# Fitting a minibinder to a Fibrobacter helix-turn-helix protein

The surface this binder covers is mostly helical, with nonpolar side chains lying among charged ones. It belongs to the target, an XRE-family HTH domain DNA-binding transcriptional regulator from Fibrobacter.

Target sequence: MNIQAFLERTHQTGTELAAKLNVDGSAVSNWCKGKNTPKYTVCLQLLKMGAKIEEIFDEEAAETIKKDILTLQNTSKMTDSDCEEIVKRGMAKLLFQGNQTESNGI

The starting 74-residue minibinder: SMSPLEQFREILRQYGPIAAFLFFAQQVEEAMRRRGEAEAKSEEETLRATDRVLDTDPEKREMNREVSRAFARQ

Backbone model:
Amino acid sequence: MNIQAFLERTHQTGTELAAKLNVDGSAVSNWCKGKNTPKYTVCLQLLKMGAKIEEIFDEEAAETIKKDILTLQNTSKMTDSDCEEIVKRGMAKLLFQGNQTESNGI
Amino acid sequence: SMSPLEQFREILRQYGPIAAFLFFAQQVEEAMRRRGEAEAKSEEETLRATDRVLDTDPEKREMNREVSRAFARQ
Repeated sequence: MNIQAFLERTHQTGTELAAKLNVDGSAVSNWCKGKNTPKYTVCLQLLKMGAKIEEIFDEEAAETIKKDILTLQNTSKMTDSDCEEIVKRGMAKLLFQGNQTESNGI
Repeated sequence: SMSPLEQFREILRQYGPIAAFLFFAQQVEEAMRRRGEAEAKSEEETLRATDRVLDTDPEKREMNREVSRAFARQ
């Protein structure tokens, strides 16, 4: 959603970024217009390129991930196994949601 | 040259636990695709497919452990 902020602070065009990501030349423009959202694998590539988490996820999506994980930080009595289970459940949610949006991203 | 676990650790060190979590999710999804389980129809089915990947892959179990500990520290 805030990919335009990333483009501006890195001084590149959507077409240049799309080439670096090996995605369709209109993909970045479509993300900026809200027509679709990048798949999580593209989100990882953007992070590696120096994008901020808030430039990749909208506030609601980013807050959802942090809220699920921050539950671990707020529970001092949780076992390592409990923390690992919470991460697995967060991953299952992310991967399932990614499959729901993948057919719309063509 | 770098194994997926080594790549995960580098991402965790350089970019933090959210980026490492996304890389870990990518690794699990790829494994689910190799097993023919990538088309799960519910969150719960996706969790069971995730469990099956981790049950047979010690490096991915290690990724889960390390990212979980990193979140707990933050």

All structures and outcomes here are computed, so experiments might show something different. Each variant mutates the best binder so far, called the parent, which is replaced only when a variant improves on it. Numbered residues belong to the binder unless identified as the target's.

## Helix 2 and its neighbours

Assuming the R33G variant were built, would it beat the parent at binding the target?

Result: Probably not; they are predicted to be about even. R33 in helix 2 forms a salt bridge with target E102, whereas glycine makes no lasting contact. That bridge appears dispensable.

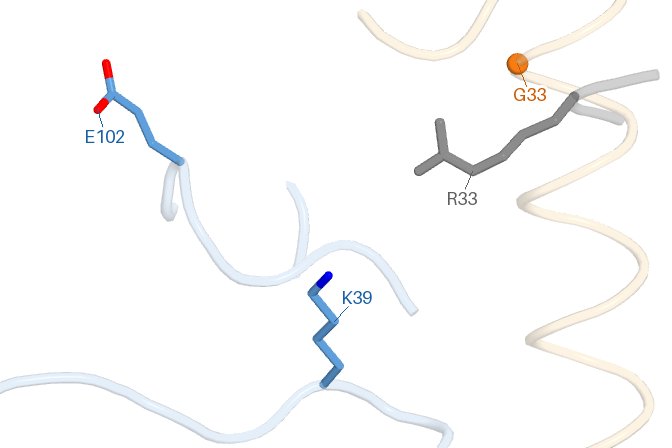
R33G beside target K39 and E102, with the old side chain gray, the new one orange and target residues blue. The close-ups each come from a single predicted structure, whose polar contacts are dashed; some don't hold up in repeat predictions, and the text doesn't count them.

Would A25E+S68M be a gain or a loss for binding?

Result: A large predicted loss. A25 in helix 2 rests against target Y40 and M91, and its backbone hydrogen-bonds to that tyrosine. S68 in helix 4 meets target C83 and E84. The variant cannot be placed reliably; either larger side chain may crowd its site.

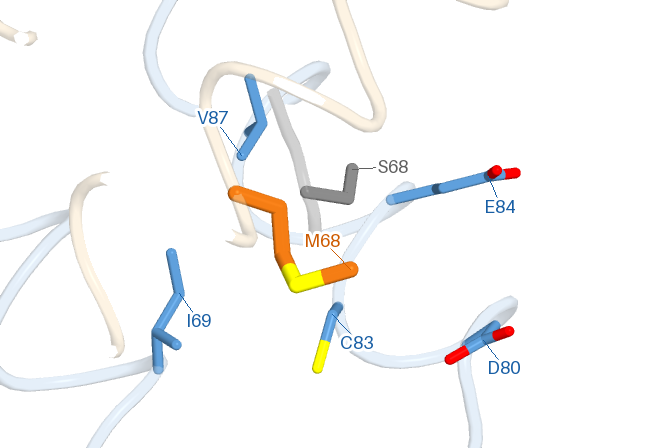
S68M with target D80, C83, E84 and V87.

Does E29Q+T50K raise, lower or preserve binding?

Result: It lowers predicted binding sharply. E29 in helix 2 hydrogen-bonds to target Y40 and touches target L95, while T50 in helix 3 grazes target M91. No dependable bound arrangement emerges. A lysine beside nonpolar methionine could be costly, but neither mutation is tested alone.

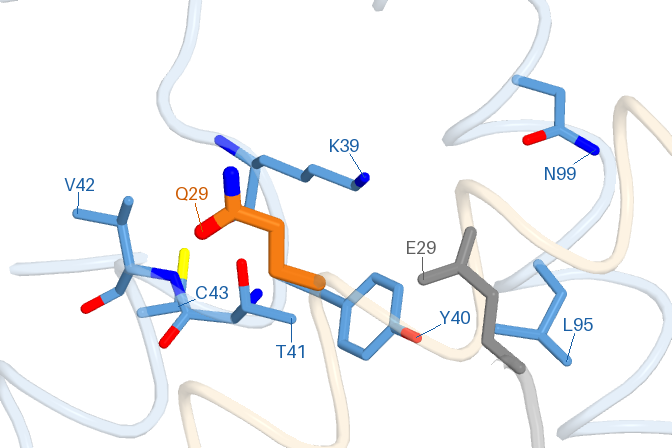
E29Q, laid onto the parent's pose, near target Y40, L95 and N99.

Does the F21Q+E29Q variant hold the target more tightly?

Result: Seemingly not; its modelled grip loosens. F21 in helix 2 covers target V87, G90, M91 and L94, but Q21 offers only a hydrogen bond to the backbone of target V87. Q29 loses the bond to target Y40. Reduced nonpolar burial plausibly contributes. Since E29Q permits a defined complex here, T50K becomes the likelier culprit in the previous variant.

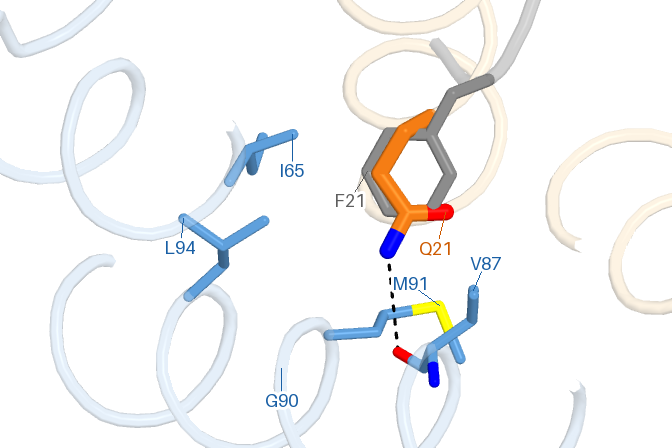
F21Q with target V87, G90, M91 and L94.

## Helix 4 and the central loop

If F71A were made, would it outbind the parent?

Result: Probably not; it is expected to fall far short. F71 in helix 4 leans on target I69, and its backbone hydrogen-bonds to target Q73. With alanine the binder's placement becomes uncertain, suggesting that the ring anchors this end.

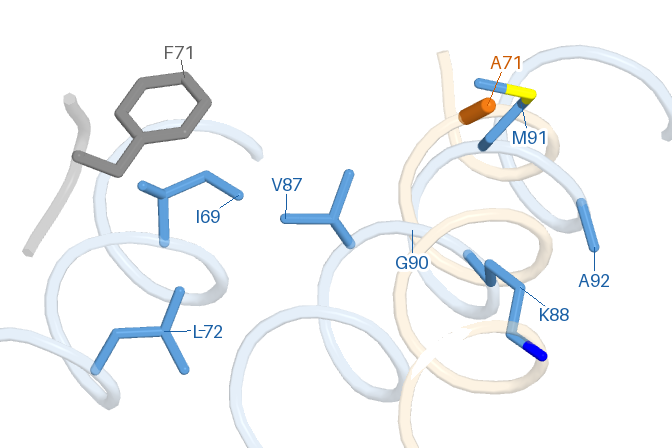
F71A, laid onto the parent's pose, near target I69, L72 and V87.

Would binding gain or lose from F21M+N64K?

Result: It is predicted to lose. M21 retains target V87, G90 and M91 but gives up target L94. In helix 4, K64 trades asparagine's hydrogen bond to the backbone of target E84 for a salt bridge with its side chain. Flexible methionine may fill the patch less well than a ring, though either mutation could be responsible.

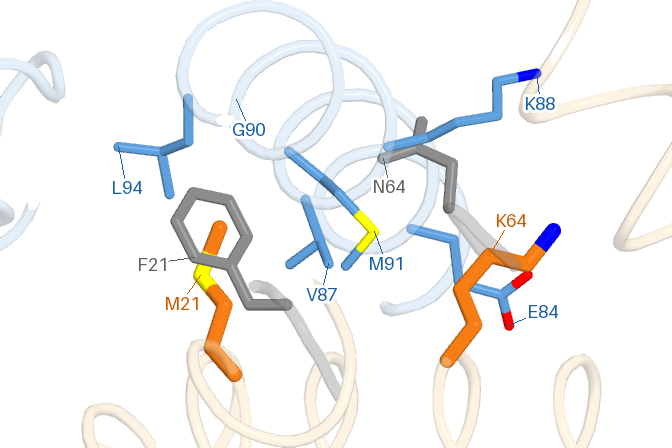
F21M+N64K with target E84, V87, M91 and L94.

Is binding raised, lowered or preserved by A40R+A72L?

Result: Greatly lowered, in the prediction. Loop residue A40 only brushes target F96, as A72 in helix 4 does target Q73. The variant has no trustworthy docked position, and such faint contacts do not reveal why.

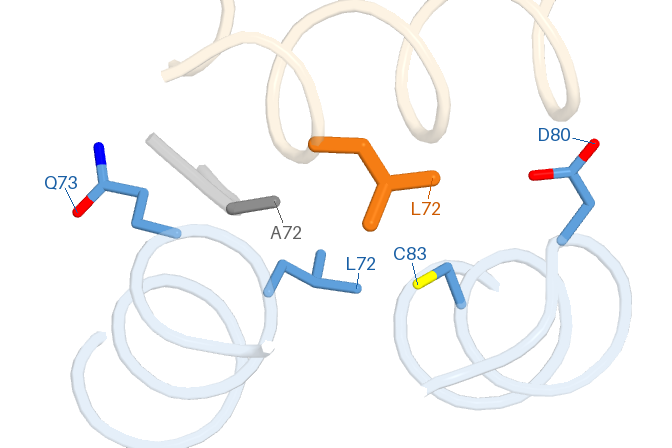
A72L with target L72, Q73, D80 and C83.

Does A40K tighten the binder's hold?

Result: Seemingly not; the computed hold is much weaker. Alanine's glancing contact with target F96 gives way to an equally faint one between lysine and target N99. The contacts leave this unexplained, although positive charge here is a feature shared with A40R+A72L.

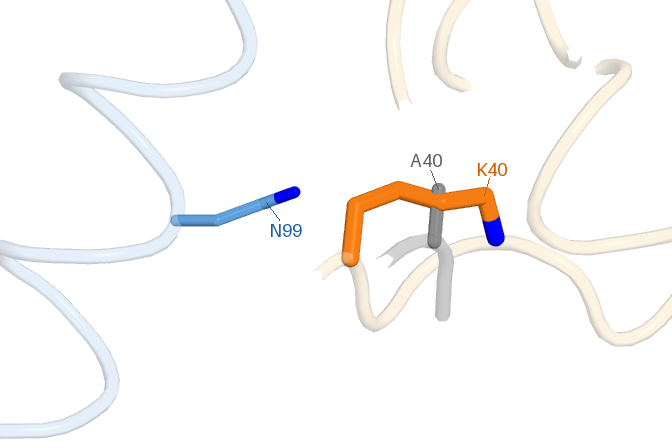
A40K near target N99.

## Along helix 3 and beside it

Assuming T46Y were built, would it bind better than the parent?

Result: Most likely, yes, by a wide predicted margin. T46 in helix 3 reaches only target A92, while tyrosine extends to target L95 and F96 too. Its ring probably buries nonpolar surface that threonine is too short to cover. Elsewhere, F21 and F71 pick up target L70. T46Y is carried forward in the new parent.

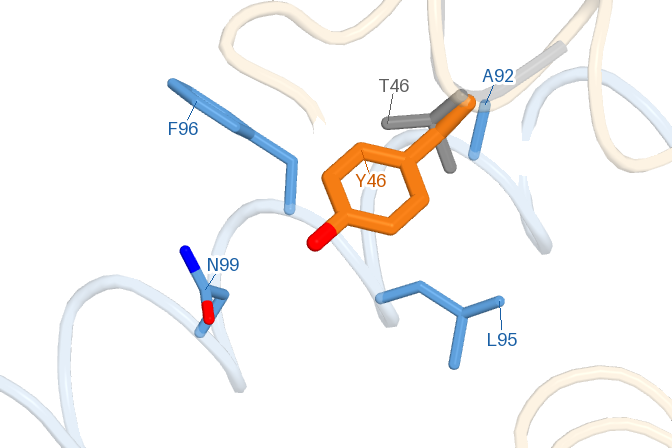
T46Y, with the old binder laid onto the new pose, near target A92, L95, F96 and N99.

Would L47I be a gain or a loss?

Result: A heavy loss in computed binding. The binder's L47 in helix 3 lies against target K88 and R89; isoleucine meets target R89 and A92 instead, and F21 loses target L70 and G90. Branching nearer the backbone may disturb the fit despite similar hydrophobicity.

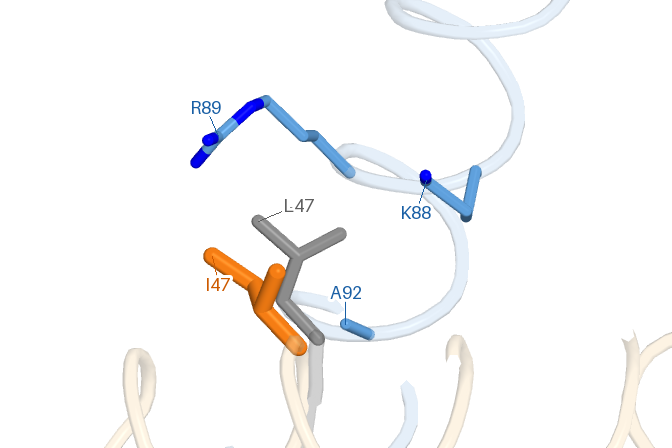
L47I with target K88, R89 and A92.

Does E39A strengthen, weaken or preserve binding?

Result: It is predicted to weaken it greatly. Loop residue E39 scarcely reaches target N99, and alanine has no persistent partner. These contacts do not account for so large a drop.

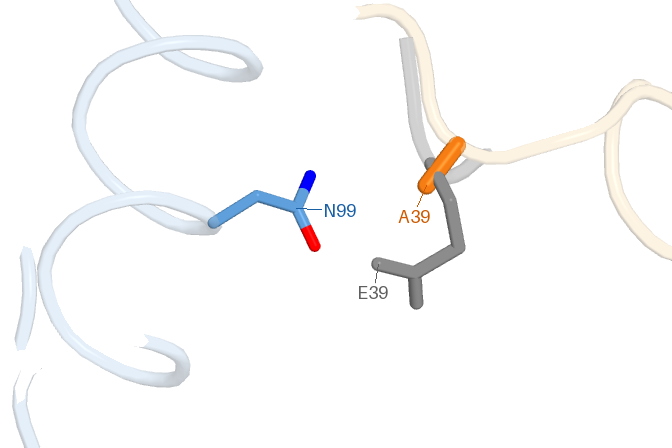
E39A near target N99.

## Across the helical bundle

Does A25P+S68T grip the target more firmly?

Result: Seemingly not; the predicted grip is far looser. In this parent A25 touches target M91, and S68 touches target C83 and E84. The variant yields no convincing complex. Proline can disrupt helix 2 and branched threonine may crowd the helix 4 contact, but their effects cannot be separated.

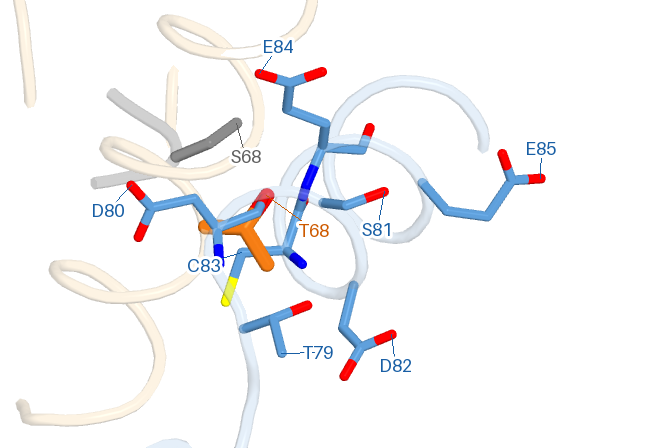
S68T, laid onto the parent's pose, near target D80, C83 and E84.

Were I18E+Y46I built, would it surpass the parent?

Result: Probably not; its modelled binding falls far short. I18 in helix 2 nestles among target F57, A62, I65 and K66, whereas glutamate contacts only target I53. I46 still meets target A92, L95 and F96. Charge in a largely nonpolar pocket is the likelier problem, though losing the ring may also matter.

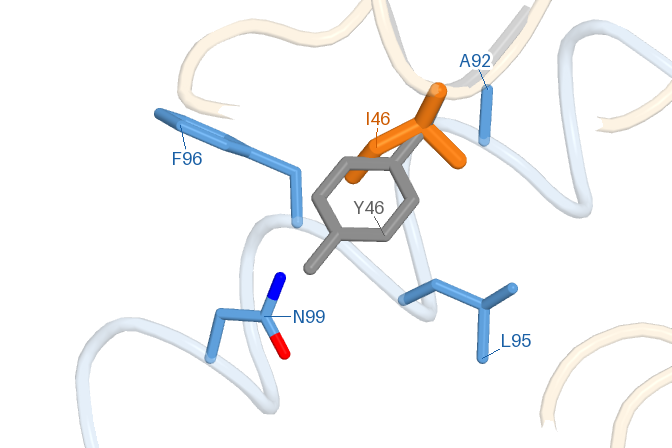
Y46I, with the old binder laid onto the new pose, near target A92, L95 and F96.

Would L47K+Q74L bring a gain or a loss?

Result: A steep loss in expected binding. K47 keeps leucine's contacts with target K88 and R89 and adds a salt bridge to target E85, but brings like charge close to target K88. At the binder's tip, Q74 skims target T75 and S76, while L74 meets target K66. Repulsion may outweigh the new bridge, although neither mutation is isolated.

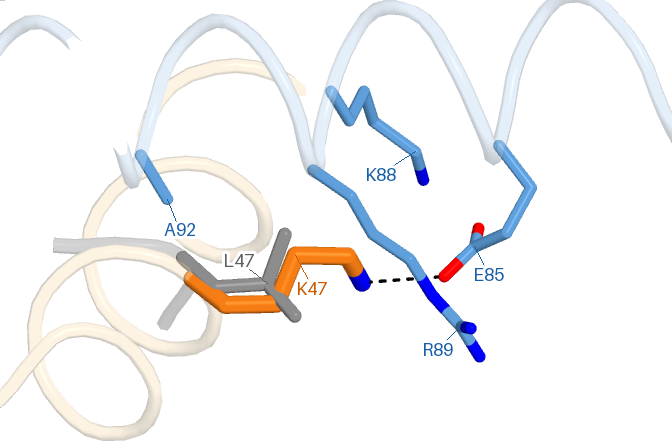
L47K with target E85, K88, R89 and A92.

Does A25F+A40E raise, lower or preserve binding?

Result: It raises predicted binding. Where A25 touches only target M91, phenylalanine spans target L44, L47, K48, M91, L94 and L95. Neighbouring Q26 gains hydrogen bonds to the backbone of target L47 and A51, and Y46 gains one to target N99. E40, like the alanine it replaces, hardly touches target N99. Filling a nonpolar hollow is the apparent benefit, but the loop's added negative charge may contribute. Both mutations join the parent.

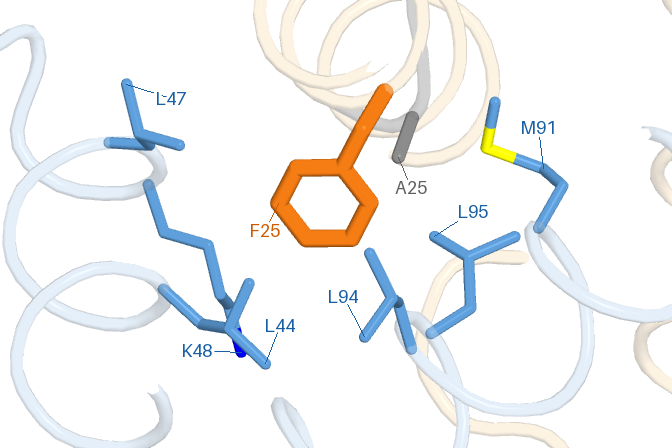
A25F with target L44, L47, K48, M91, L94 and L95.

Does Y46M+T50V hold on more tightly?

Result: Seemingly not; its computed hold slackens. M46 keeps target A92, L95 and F96 but loses tyrosine's hydrogen bond to target N99. V50 contacts target M91 just as threonine does. Losing the ring and its hydroxyl could explain the decline, though valine may share the blame.

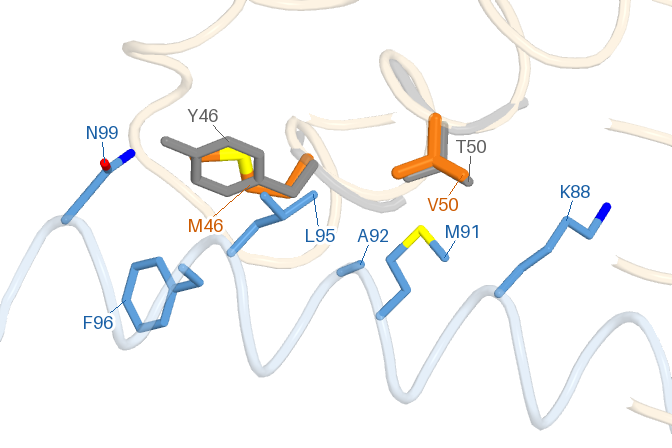
Y46M+T50V, with the old binder laid onto the new pose, near target M91, L95, F96 and N99.

Assuming I18D+D51Q were built, would it beat the parent?

Result: Probably not; it is predicted to bind far more weakly. I18 sits against target A62, I65 and K66. Aspartate hydrogen-bonds to the backbone of target I53 and pairs with target K66, but approaches negatively charged target E54, and the binder shifts. In helix 3, Q51 reduces the salt bridge with target K88 to a hydrogen bond. The new polar contacts apparently cannot repay what is lost.

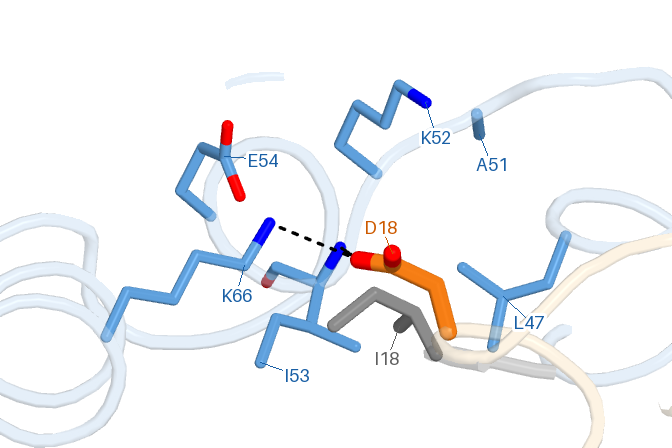
I18D, with the old binder laid onto the new pose, near target I53, E54 and K66.

## The interface as a whole

The best design is A25F+A40E+T46Y, predicted to bind far better than the start, with a confidently modelled interface.

Its sequence: SMSPLEQFREILRQYGPIAAFLFFFQQVEEAMRRRGEAEEKSEEEYLRATDRVLDTDPEKREMNREVSRAFARQ

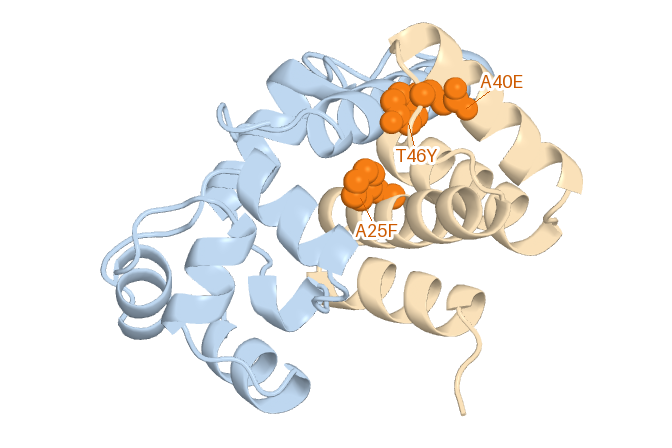
The final complex, with the target pale blue, the binder pale orange and side chains that differ from the start as orange spheres.

The predictions favor aromatic side chains over this target's nonpolar surface: F21 and F25 around target M91 and L94, Y46 on target A92, L95 and F96, and F71 by target L70, L72 and V87. Single mutations support Y46 and F71, while the evidence for F21 and F25 comes from pairs.

Around these rings, they favor a nonpolar residue at binder position 18, leucine at 47 against target K88 and R89, and acidic loop residues at 39 and perhaps 40. The best design also keeps the small S68 and the salt bridge from D51 to target K88. Isoleucine at 47, lysine at 40 and alanine at 39 or 71 are each disfavored. Paired mutations also argue, less certainly, against acids at 18, glutamine at 21, glutamate or proline at 25, lysine at 47 or 50, and extra bulk at 68.